A Minibinder Against Ribonuclease H: Changes at the Interface

The target is a ribonuclease H from Clostridia, of which the sequence below may be one domain. Enzymes of this family cut the RNA strand of RNA-DNA hybrids. The binder is a minibinder of 64 residues. All structures and outcomes described here were computed, not measured, so whether any design truly binds is unknown.

Target sequence: MKIVNIYTDGGCSNNQSDINTGGWGSVLEYNGKTKEIYGGEKNTTNNRMEIFAVLMALKELKTTDLIINIYSDSSYVINCLKEKWYIKWQKNGWINSQKKKVENKDLWEPLISEIQNFNNINFYRAKGHLNLSKNSELEKWHAKLKKINGNDFNYDLFIKVTKMNNLADELANKGIDENR

Starting binder sequence: MSEADFEFYRRAQEEFRRLLAALDERRRNSSDSDDLFPTDDEDRKAIQRFFRLKHRFRRAFGQA

Computed backbone of the complex, before any changes:
Amino acid sequence: MKIVNIYTDGGCSNNQSDINTGGWGSVLEYNGKTKEIYGGEKNTTNNRMEIFAVLMALKELKTTDLIINIYSDSSYVINCLKEKWYIKWQKNGWINSQKKKVENKDLWEPLISEIQNFNNINFYRAKGHLNLSKNSELEKWHAKLKKINGNDFNYDLFIKVTKMNNLADELANKGIDENR
Amino acid sequence: MSEADFEFYRRAQEEFRRLLAALDERRRNSSDSDDLFPTDDEDRKAIQRFFRLKHRFRRAFGQA
């Protein structure tokens, strides 16, 4: 069985402004080899770029008979996909608990459709922007993420995921810089 | 939305649909190989371009 690890990040300069630049980055890993993809978009949001990074990564895959592990530091993306918030939205016409339209439906729908093509896809949390030289912070965050991701999220895996998510962040920043 | 804007958007949707169909066909016909990430830069740019266009139309003309 082939295992693909995917590490994603999205960001947005001046996210609070309607006039901004966003970027996204994804790293795909199989059998010790990596592929890096990225892009940017004017006048967007962090959350849109986080969703889009996952969607674009899945569009890279040749086949669907894979075990896919997705690592993102976005609780917005990971919680929706793990908790399946979108099931309620699909039943109620995409209305949130505050009786307002759910944001980013135009990206959620294609992402959900793409995810349904894969029989074995798993979603895990990462922590963005960790300094790998700060051991006490690393130990603290490993303990936190192990509770979220499960007992198999050992320290070596945590360090690898952190490095790869930092790379995805660098790609997102490259996307911002090239679309500024 | 003008008729010209709507027709431009419709053409873009059709081109995107054909791209997605080609990618799906590649998945159904793929042989067992280690090249798991075959999407090239032009296809990736086309996908991103369509989603940028879709978002821009939604902002400019409201959700239809």
């Amino acid at each position: 069985m082939k295992i693909v690890n995917i590490y994603t990040d999205g960001g947005c300069s001046n996210n609070q402004s309607d006039i901004n630049t966003g970027g996204w980055g994804s790293v795909l890993e199989y059998n010790g080899k990596t592929k890096e993809i990225y892009g940017g978009e004017k006048n967007t949001t962090n959350n849109r770029m986080e969703i889009f990074a996952v969607l674009m990564a899945l569009k890279e895959l040749k086949t669907t008979d894979l075990i896919i592990n997705i690592y993102s530091d976005s609780s917005y993306v990971i919680n929706c996909l793990k908790e399946k918030w979108y099931i309620k939205w699909q039943k109620n016409g995409w209305i949130n608990s505050q009786k307002k339209k759910v944001e980013n439906k135009d990206l959620w729908e294609p992402l959900i459709s793409e995810i349904q093509n894969f029989n074995n896809i798993n979603f895990y949390r990462a922590k963005g922007h960790l300094n790998l030289s700060k051991n006490s912070e690393l130990e603290k965050w490993h303990a936190k993420l192990k509770k979220i991701n499960g007992n198999d999220f050992n320290y070596d895996l945590f360090i690898k995921v952190t490095k790869m998510n930092n790379l995805a962040d660098e790609l997102a920043n490259k996307g911002i810089d090239e679309n500024r | 939305m003008s008729e010209a804007d709507f027709e431009f958007y419709r053409r873009a949707q059709e081109e995107f649909r054909r791209l997605l169909a080609a990618l799906d066909e590649r998945r159904r016909n793929s042989s067992d190989s280690d090249d798991l990430f075959p999407t090239d830069d032009e296809d990736r740019k086309a996908i991103q371009r369509f989603f940028r266009l879709k978002h821009r139309f939604r902002r400019a003309f409201g959700q239809a």

The site on the target combines a strand surface (V4, W24, L28 to Y30, K33, K35, I37, G39 to E41), helical residues (R48, F52, L55, M56, K59, E60, D106, L107, P110) and a loop from L61 to L66. It is chemically mixed: lysines at K2, K35, K59 and K62, acids at E41, E60 and D106, and nonpolar or aromatic surface between them. The starting binder met it with the end of its first helix (R27), a loop (S30 to T39) and one face of its second helix (R44 to R59). In each design below, one or more changes were made to the parent, meaning the best design so far.

1. The first design combined D34G and H55Y. In the parent, the binder's D34 made only slight contact with the target's K2 and Y30, while H55, on the second helix, hydrogen-bonded to R48 and packed against it. Against the target, the D34G/H55Y form was predicted to perform worse than the parent, which was kept. G34 had only a marginal contact with K62. Y55 still packed on R48 but without the hydrogen bond, and K54 and R58 lost their contacts with D106. Losing an acid beside K2 may have contributed, though the two changes cannot be separated.

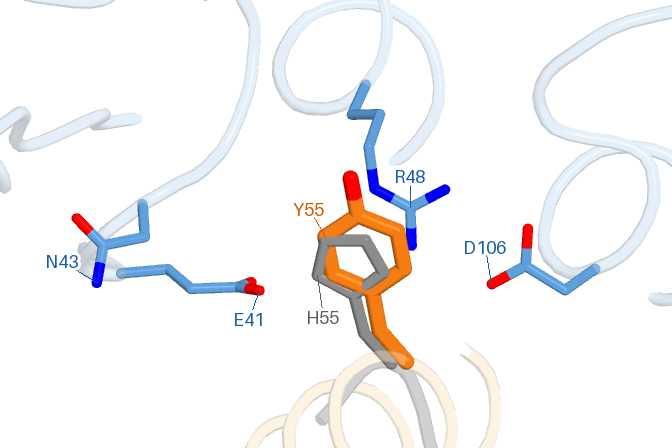
Close-up of H55Y near the target's R48, E41, N43 and D106, with the old side chain gray, the new one orange and the target's residues blue. Dashes in these pictures mark polar contacts in a single prediction; the text goes by what most predictions agree on, which may be fewer bonds.

2. The next design carried T39E, R44V and Q48W. T39 had bonded to K35 through its backbone and to the backbone of K59 through its side chain, and had packed on E60. R44 formed a salt bridge with E60 and packed on I37 and M56, despite sitting near the like-charged K35. Q48 hydrogen-bonded to W24 and packed on W24 and F52. Carrying T39E/R44V/Q48W, the binder was modelled as forming an interaction that roughly matched the parent's, and the parent stayed. E39 kept only the backbone bond to K35, and V44 packed on K59 and E60. W48 spread over W24, G39, F52 and M56, and this broad aromatic contact may have offset the lost polar ones.

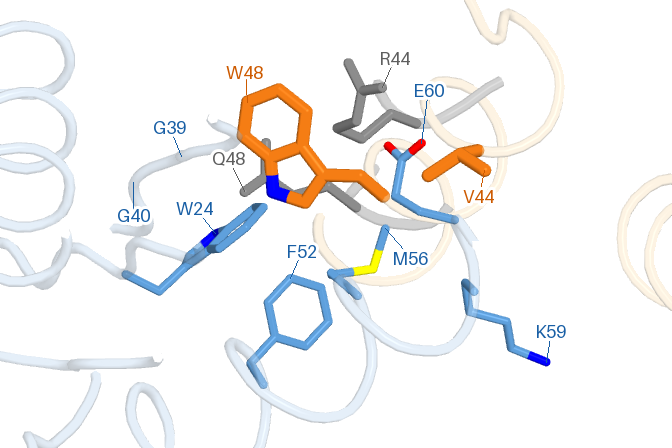
Close-up of Q48W and R44V beside the target's W24, F52, M56, K59 and E60.

3. Here the changes were R27Y, F51M and R58E. R27 had hydrogen-bonded to the backbone of L58 and L61, packed on K62 and paired with E114. F51 packed in a nonpolar patch of F52, L55, L107 and P110, and R58 packed on D106. The predicted affinity of the R27Y/F51M/R58E variant, set against the parent, came out far behind, so the parent was retained. The model gave no dependable placement for the new side chains. A likely contributor is E58, which would put an acid next to the acidic D106.

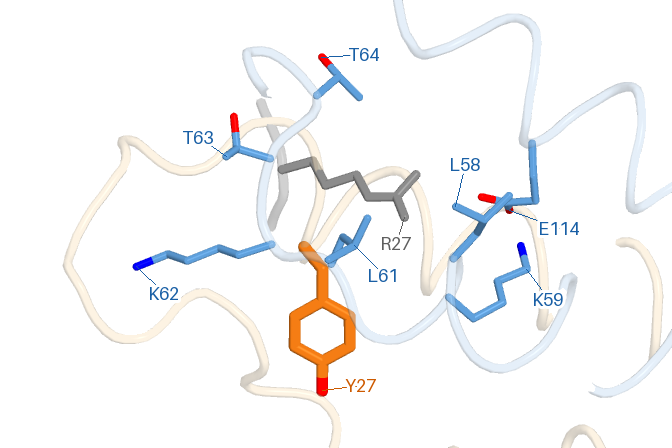
Close-up of R27Y near the target's L58, L61, K62 and E114.

4. This design paired F51W with K54M, both on the second helix. F51 filled the patch of F52, L55, L107 and P110, while K54 hydrogen-bonded to the backbone of D106 and packed on that residue. With F51W/K54M made, this binder's predicted affinity fell steeply, and the parent was unchanged. Neither new side chain could be placed with confidence. Methionine carries no charge to complement D106, which may explain part of the loss.

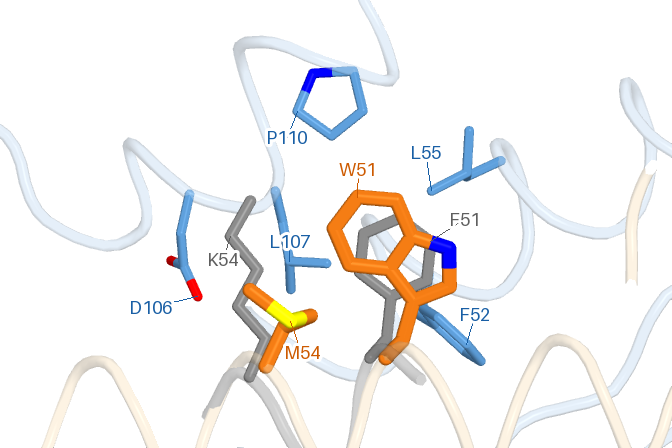
Close-up of F51W and K54M near the target's F52, L55, D106, L107 and P110.

5. L20G and F51L were made together. L20, on the first helix, lay only at the fringe of K59; F51 held the same four-residue patch as before. Predicted outcome for L20G/F51L: a loss of affinity, leaving the parent in place. G20 had no steady contact with the target. L51 still packed on F52 and L107 but no longer on L55 or P110, and K54 lost its bond to the backbone of D106. Leucine is smaller than phenylalanine and probably covered the patch less fully.

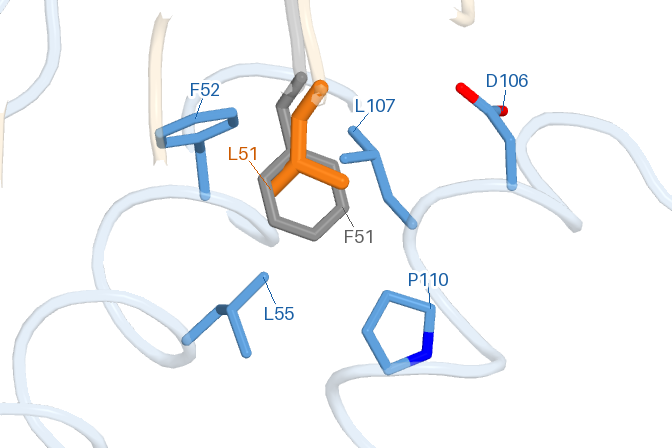
Close-up of F51L against the target's F52, L55, L107 and P110.

6. The changes were R26K, F37N and R58H. R26 had a marginal contact with K62, and R58 packed on D106. F37, in the loop, was the most heavily engaged of the three: it packed on V4, L28, E29, Y30, K35 and L61, and its backbone hydrogen-bonded to K35. Against the target, the R26K/F37N/R58H form was predicted to perform far worse than the parent, which was kept. No reliable pose emerged. Asparagine is small and polar, and so a poor substitute for a ring buried among L28, Y30 and L61.

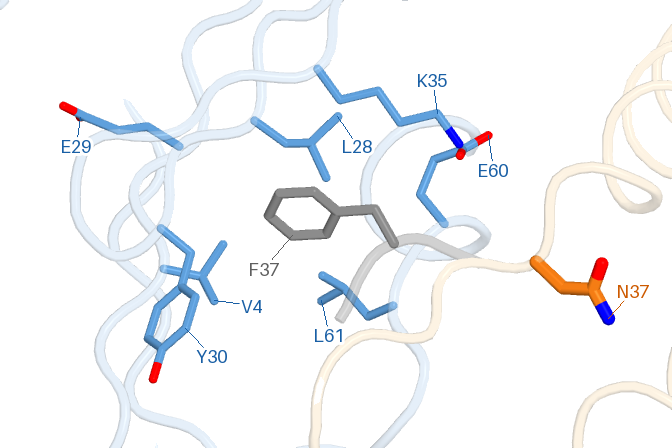
Close-up of F37N, with the variant laid onto the earlier design's pose, near the target's V4, L28, Y30, K35 and L61.

7. D34M and F37H both altered the loop. D34 lightly touched K2 and Y30, and F37 occupied the pocket just described. Carrying D34M/F37H, the binder was modelled as forming a much weaker interaction than the parent's, and the parent stood. The positions of M34 and H37 were uncertain. Histidine keeps an aromatic ring, but a smaller and more polar one, which may not satisfy this largely nonpolar pocket.

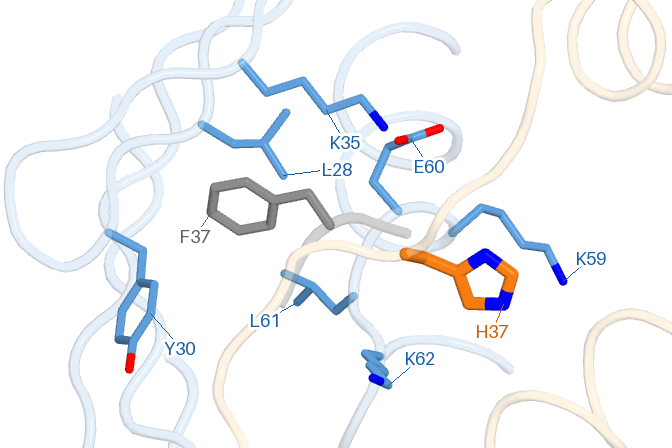
Close-up of F37H near the target's L28, Y30, K35 and L61.

8. R26Y, I47L and F51S came together. R26 was peripheral, near K62. I47 packed on M56 and K59, and F51 on F52, L55, L107 and P110. The predicted affinity of the R26Y/I47L/F51S variant, set against the parent, came out far behind, and the parent was retained. The new contacts could not be read with confidence. Serine at 51 is the plainest suspect, being small and polar where the target offers nonpolar surface.

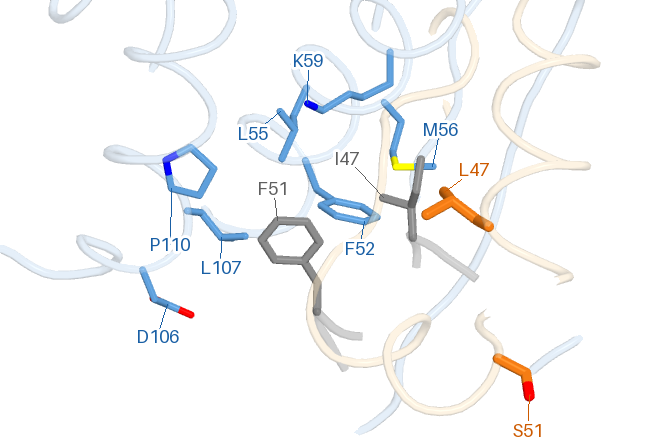
Close-up of F51S and I47L, with the variant laid onto the earlier design's pose, near the target's F52, L55, M56, L107 and P110.

9. This design held R26H, L36D and F51L. R26 again lay at the edge, by K62. L36 packed on K2 and Y30 and shared a backbone-to-backbone hydrogen bond with K62, while F51 sat in its nonpolar patch. With R26H/L36D/F51L made, this binder's predicted affinity dropped sharply, and the parent did not change. None of the three replacements had a trustworthy position. Aspartate might have been drawn to K2, but it gives up the nonpolar side chain that had lain against Y30.

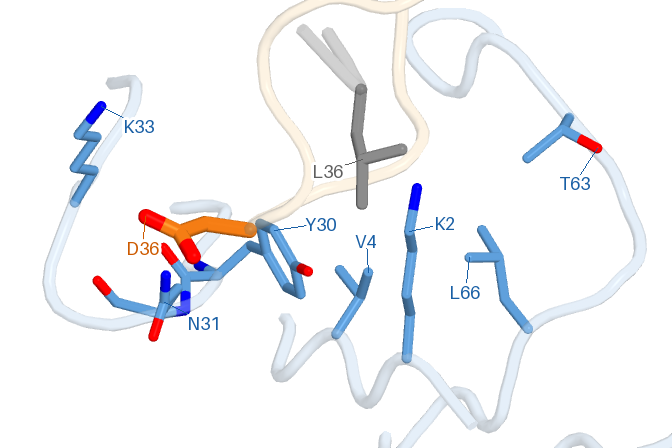
Close-up of L36D, with the variant laid onto the earlier design's pose, near the target's K2, V4, Y30 and L66.

10. I47V and R52L were tried on the second helix. I47 packed on M56 and K59; R52 hydrogen-bonded to the backbone of G40 and packed on E41. Predicted outcome for I47V/R52L: a loss of affinity, with the parent kept. V47 retained both of its neighbours. L52 still packed on E41 but lost the bond to G40, as its side chain cannot hydrogen-bond, and this may account for some of the decline. Bonds from R27 to L58, S33 to K62 and K54 to D106 also disappeared.

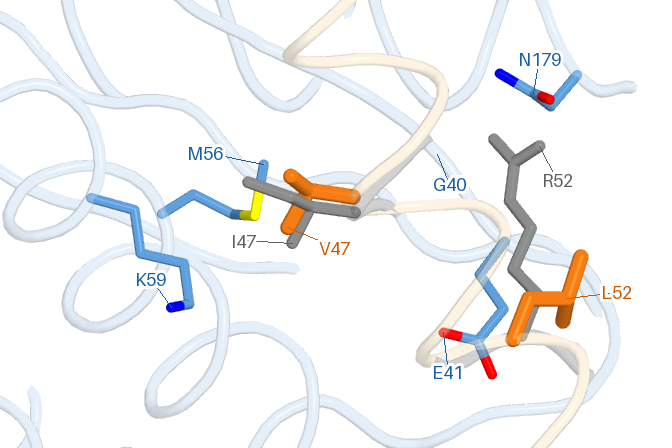
Close-up of I47V and R52L near the target's G40, E41, M56 and K59.

11. S30T and Q48N were combined. S30 packed on K62, and Q48 hydrogen-bonded to W24 while packing on W24 and F52. Against the target, the S30T/Q48N form was predicted to perform far worse than the parent, which remained in place. The model did not settle on a pose. Asparagine has the same amide group as glutamine on a shorter side chain, so it may not have reached W24 as well.

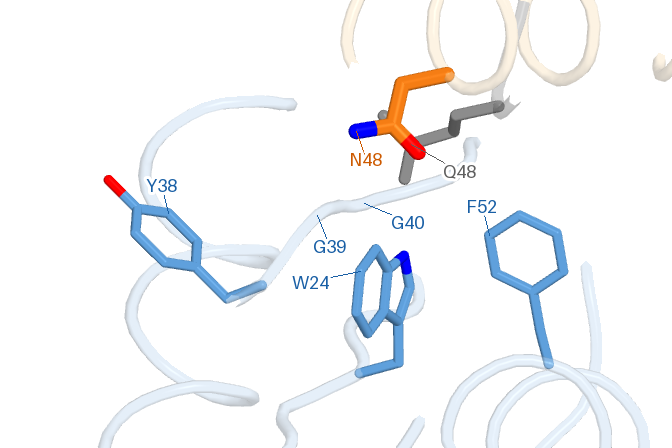
Close-up of Q48N near the target's W24, G40 and F52.

12. L36F, F37L and R52M were introduced together. L36 lay on K2 and Y30, F37 filled the pocket around L28, Y30 and L61, and R52 bonded to the backbone of G40 and packed on E41. Carrying L36F/F37L/R52M, the binder was modelled as forming a far weaker interaction than the parent's, and the parent stayed. No new contact could be assigned securely. Leucine at 37 is nonpolar but lacks the broad ring, which may have left the pocket poorly filled.

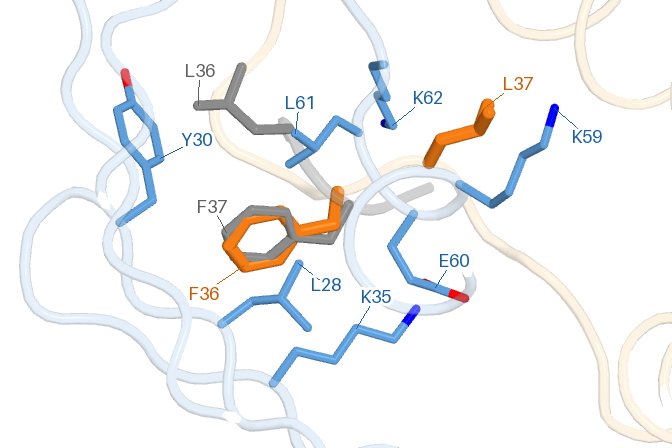
Close-up of L36F and F37L near the target's L28, Y30, K35 and L61.

13. The changes were L36F, R44V and K54Q. L36 packed on K2 and Y30, R44 paired with E60, and K54 bonded to the backbone of D106 and packed on it. The predicted affinity of the L36F/R44V/K54Q variant, set against the parent, came out far behind, so the parent was unchanged. The placement was again unreliable. V44 had already appeared in a design that roughly held even, so the other two changes are likelier causes; glutamine, for one, lacks the charge that complements D106.

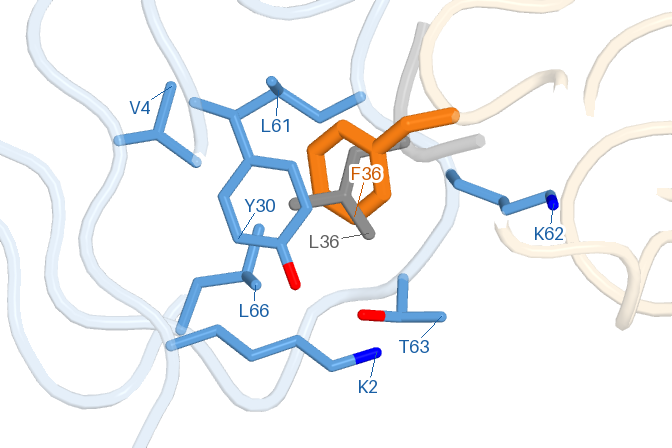
Close-up of L36F near the target's K2, Y30, K62 and L66.

14. L36M was joined with H55Y. L36 packed on K2 and Y30 and held its backbone bond with K62; H55 bonded to R48 and packed on it. With L36M/H55Y made, this binder's predicted affinity climbed, and the design became the new parent. M36 packed on V4, Y30 and L66 and kept the backbone bond with K62. Y55 packed on R48, while S33 lost its bond to K62. Methionine is nonpolar and flexible, which may have helped it follow this surface, though the share owed to Y55 is unknown.

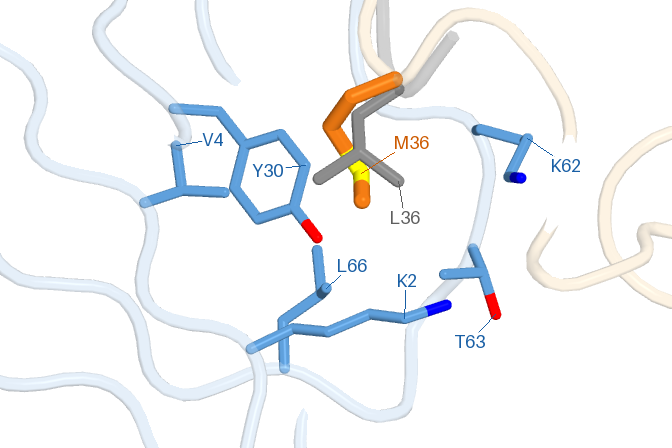
Close-up of L36M near the target's V4, Y30, K62 and L66.

15. R27K, F51Y and R58L were added to that parent. R27 hydrogen-bonded to the backbone of L58 and L61, packed on T64 and paired with E114. F51 packed on F52, L55, L107 and P110, and R58 packed on D106 and formed a salt bridge with it. Predicted outcome for R27K/F51Y/R58L: a gain of affinity, and this design became the parent in turn. K27 gave up E114 but bonded to the backbone of K59 and L61, packed on L61 and K62, and added a backbone bond to K62. Y51 kept all four neighbours, as expected of a similar ring, and L58 still packed on D106 without the salt bridge. The contacts do not show which change mattered most.

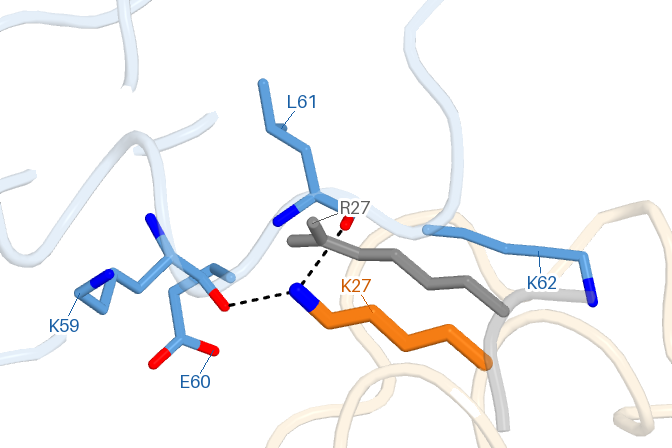
Close-up of R27K, with the old binder laid onto the new pose, near the target's K59, E60, L61 and K62.

16. F37L, R44D and Q48T were made on the newest parent. F37 filled its loop pocket, R44 paired with E60, and Q48 bonded to W24 and to the backbone of G40 while packing on W24 and F52. Against the target, the F37L/R44D/Q48T form was predicted to perform far worse than the parent, which was kept. The new side chains had no dependable position. D44 would set an acid against E60 in place of a salt bridge, a probable source of repulsion.

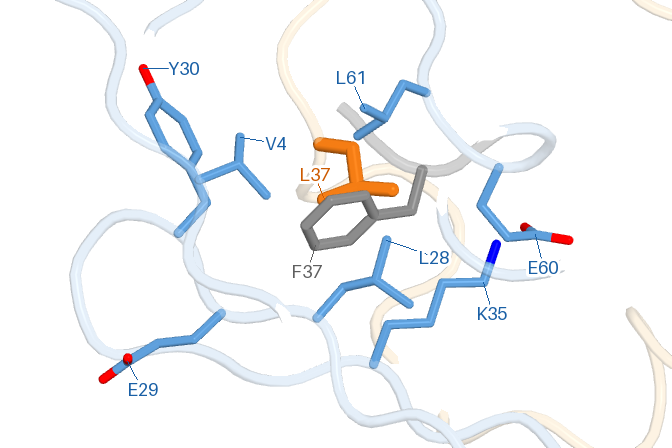
Close-up of F37L near the target's V4, L28, Y30, K35 and L61.

The best design overall was therefore the fifteenth, which differs from the start by R27K, L36M, F51Y, H55Y and R58L. Its predicted affinity was far better than that of the starting binder, and its modelled interface was a confident one.

Final binder sequence: MSEADFEFYRRAQEEFRRLLAALDERKRNSSDSDDMFPTDDEDRKAIQRFYRLKYRFLRAFGQA

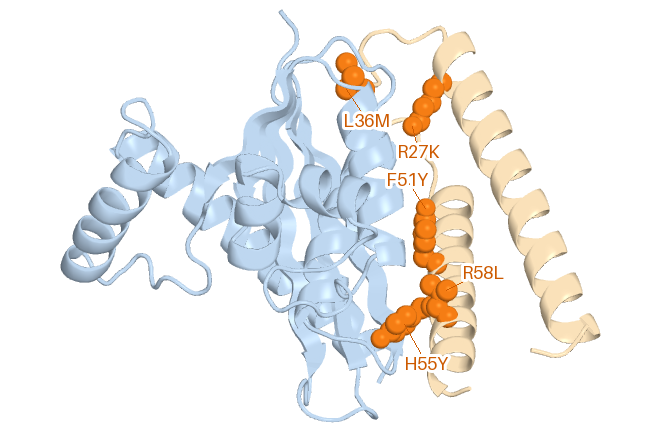
The whole final complex, with the target pale blue, the binder pale orange and the side chains that differ from the start shown as orange spheres.

What this target wants from a binder, as far as the predictions go, is a loop and a helix that alternate nonpolar contact with well-placed charge. In the loop, position 37 favors phenylalanine: asparagine, histidine and leucine each appeared only in designs that fell far behind, though always with other changes. Position 36 favors a flexible nonpolar side chain, methionine or leucine; aspartate and phenylalanine occurred only in poor company.

On the second helix, position 51 favors a phenylalanine or tyrosine ring over F52, L55, L107 and P110. Leucine, methionine, serine and tryptophan all featured in weaker designs. Position 48 favors glutamine, which reaches W24, and a design with tryptophan there held even, whereas asparagine and threonine, both shorter, came with large losses. Lysine at 54 suits D106, and arginine at 52 suits the backbone of G40; uncharged replacements at either place accompanied losses. Position 44 accepts arginine, which pairs with E60, and perhaps valine, but an acid there looks unwise.

Other positions leave more room. Lysine or arginine at 27 can bond to the target's backbone near L61. Position 55 can hold histidine or tyrosine against R48, and position 58 can hold arginine or leucine beside D106, where glutamate is best avoided. Because every design combined changes, these are preferences drawn from patterns, not proven effects of single residues.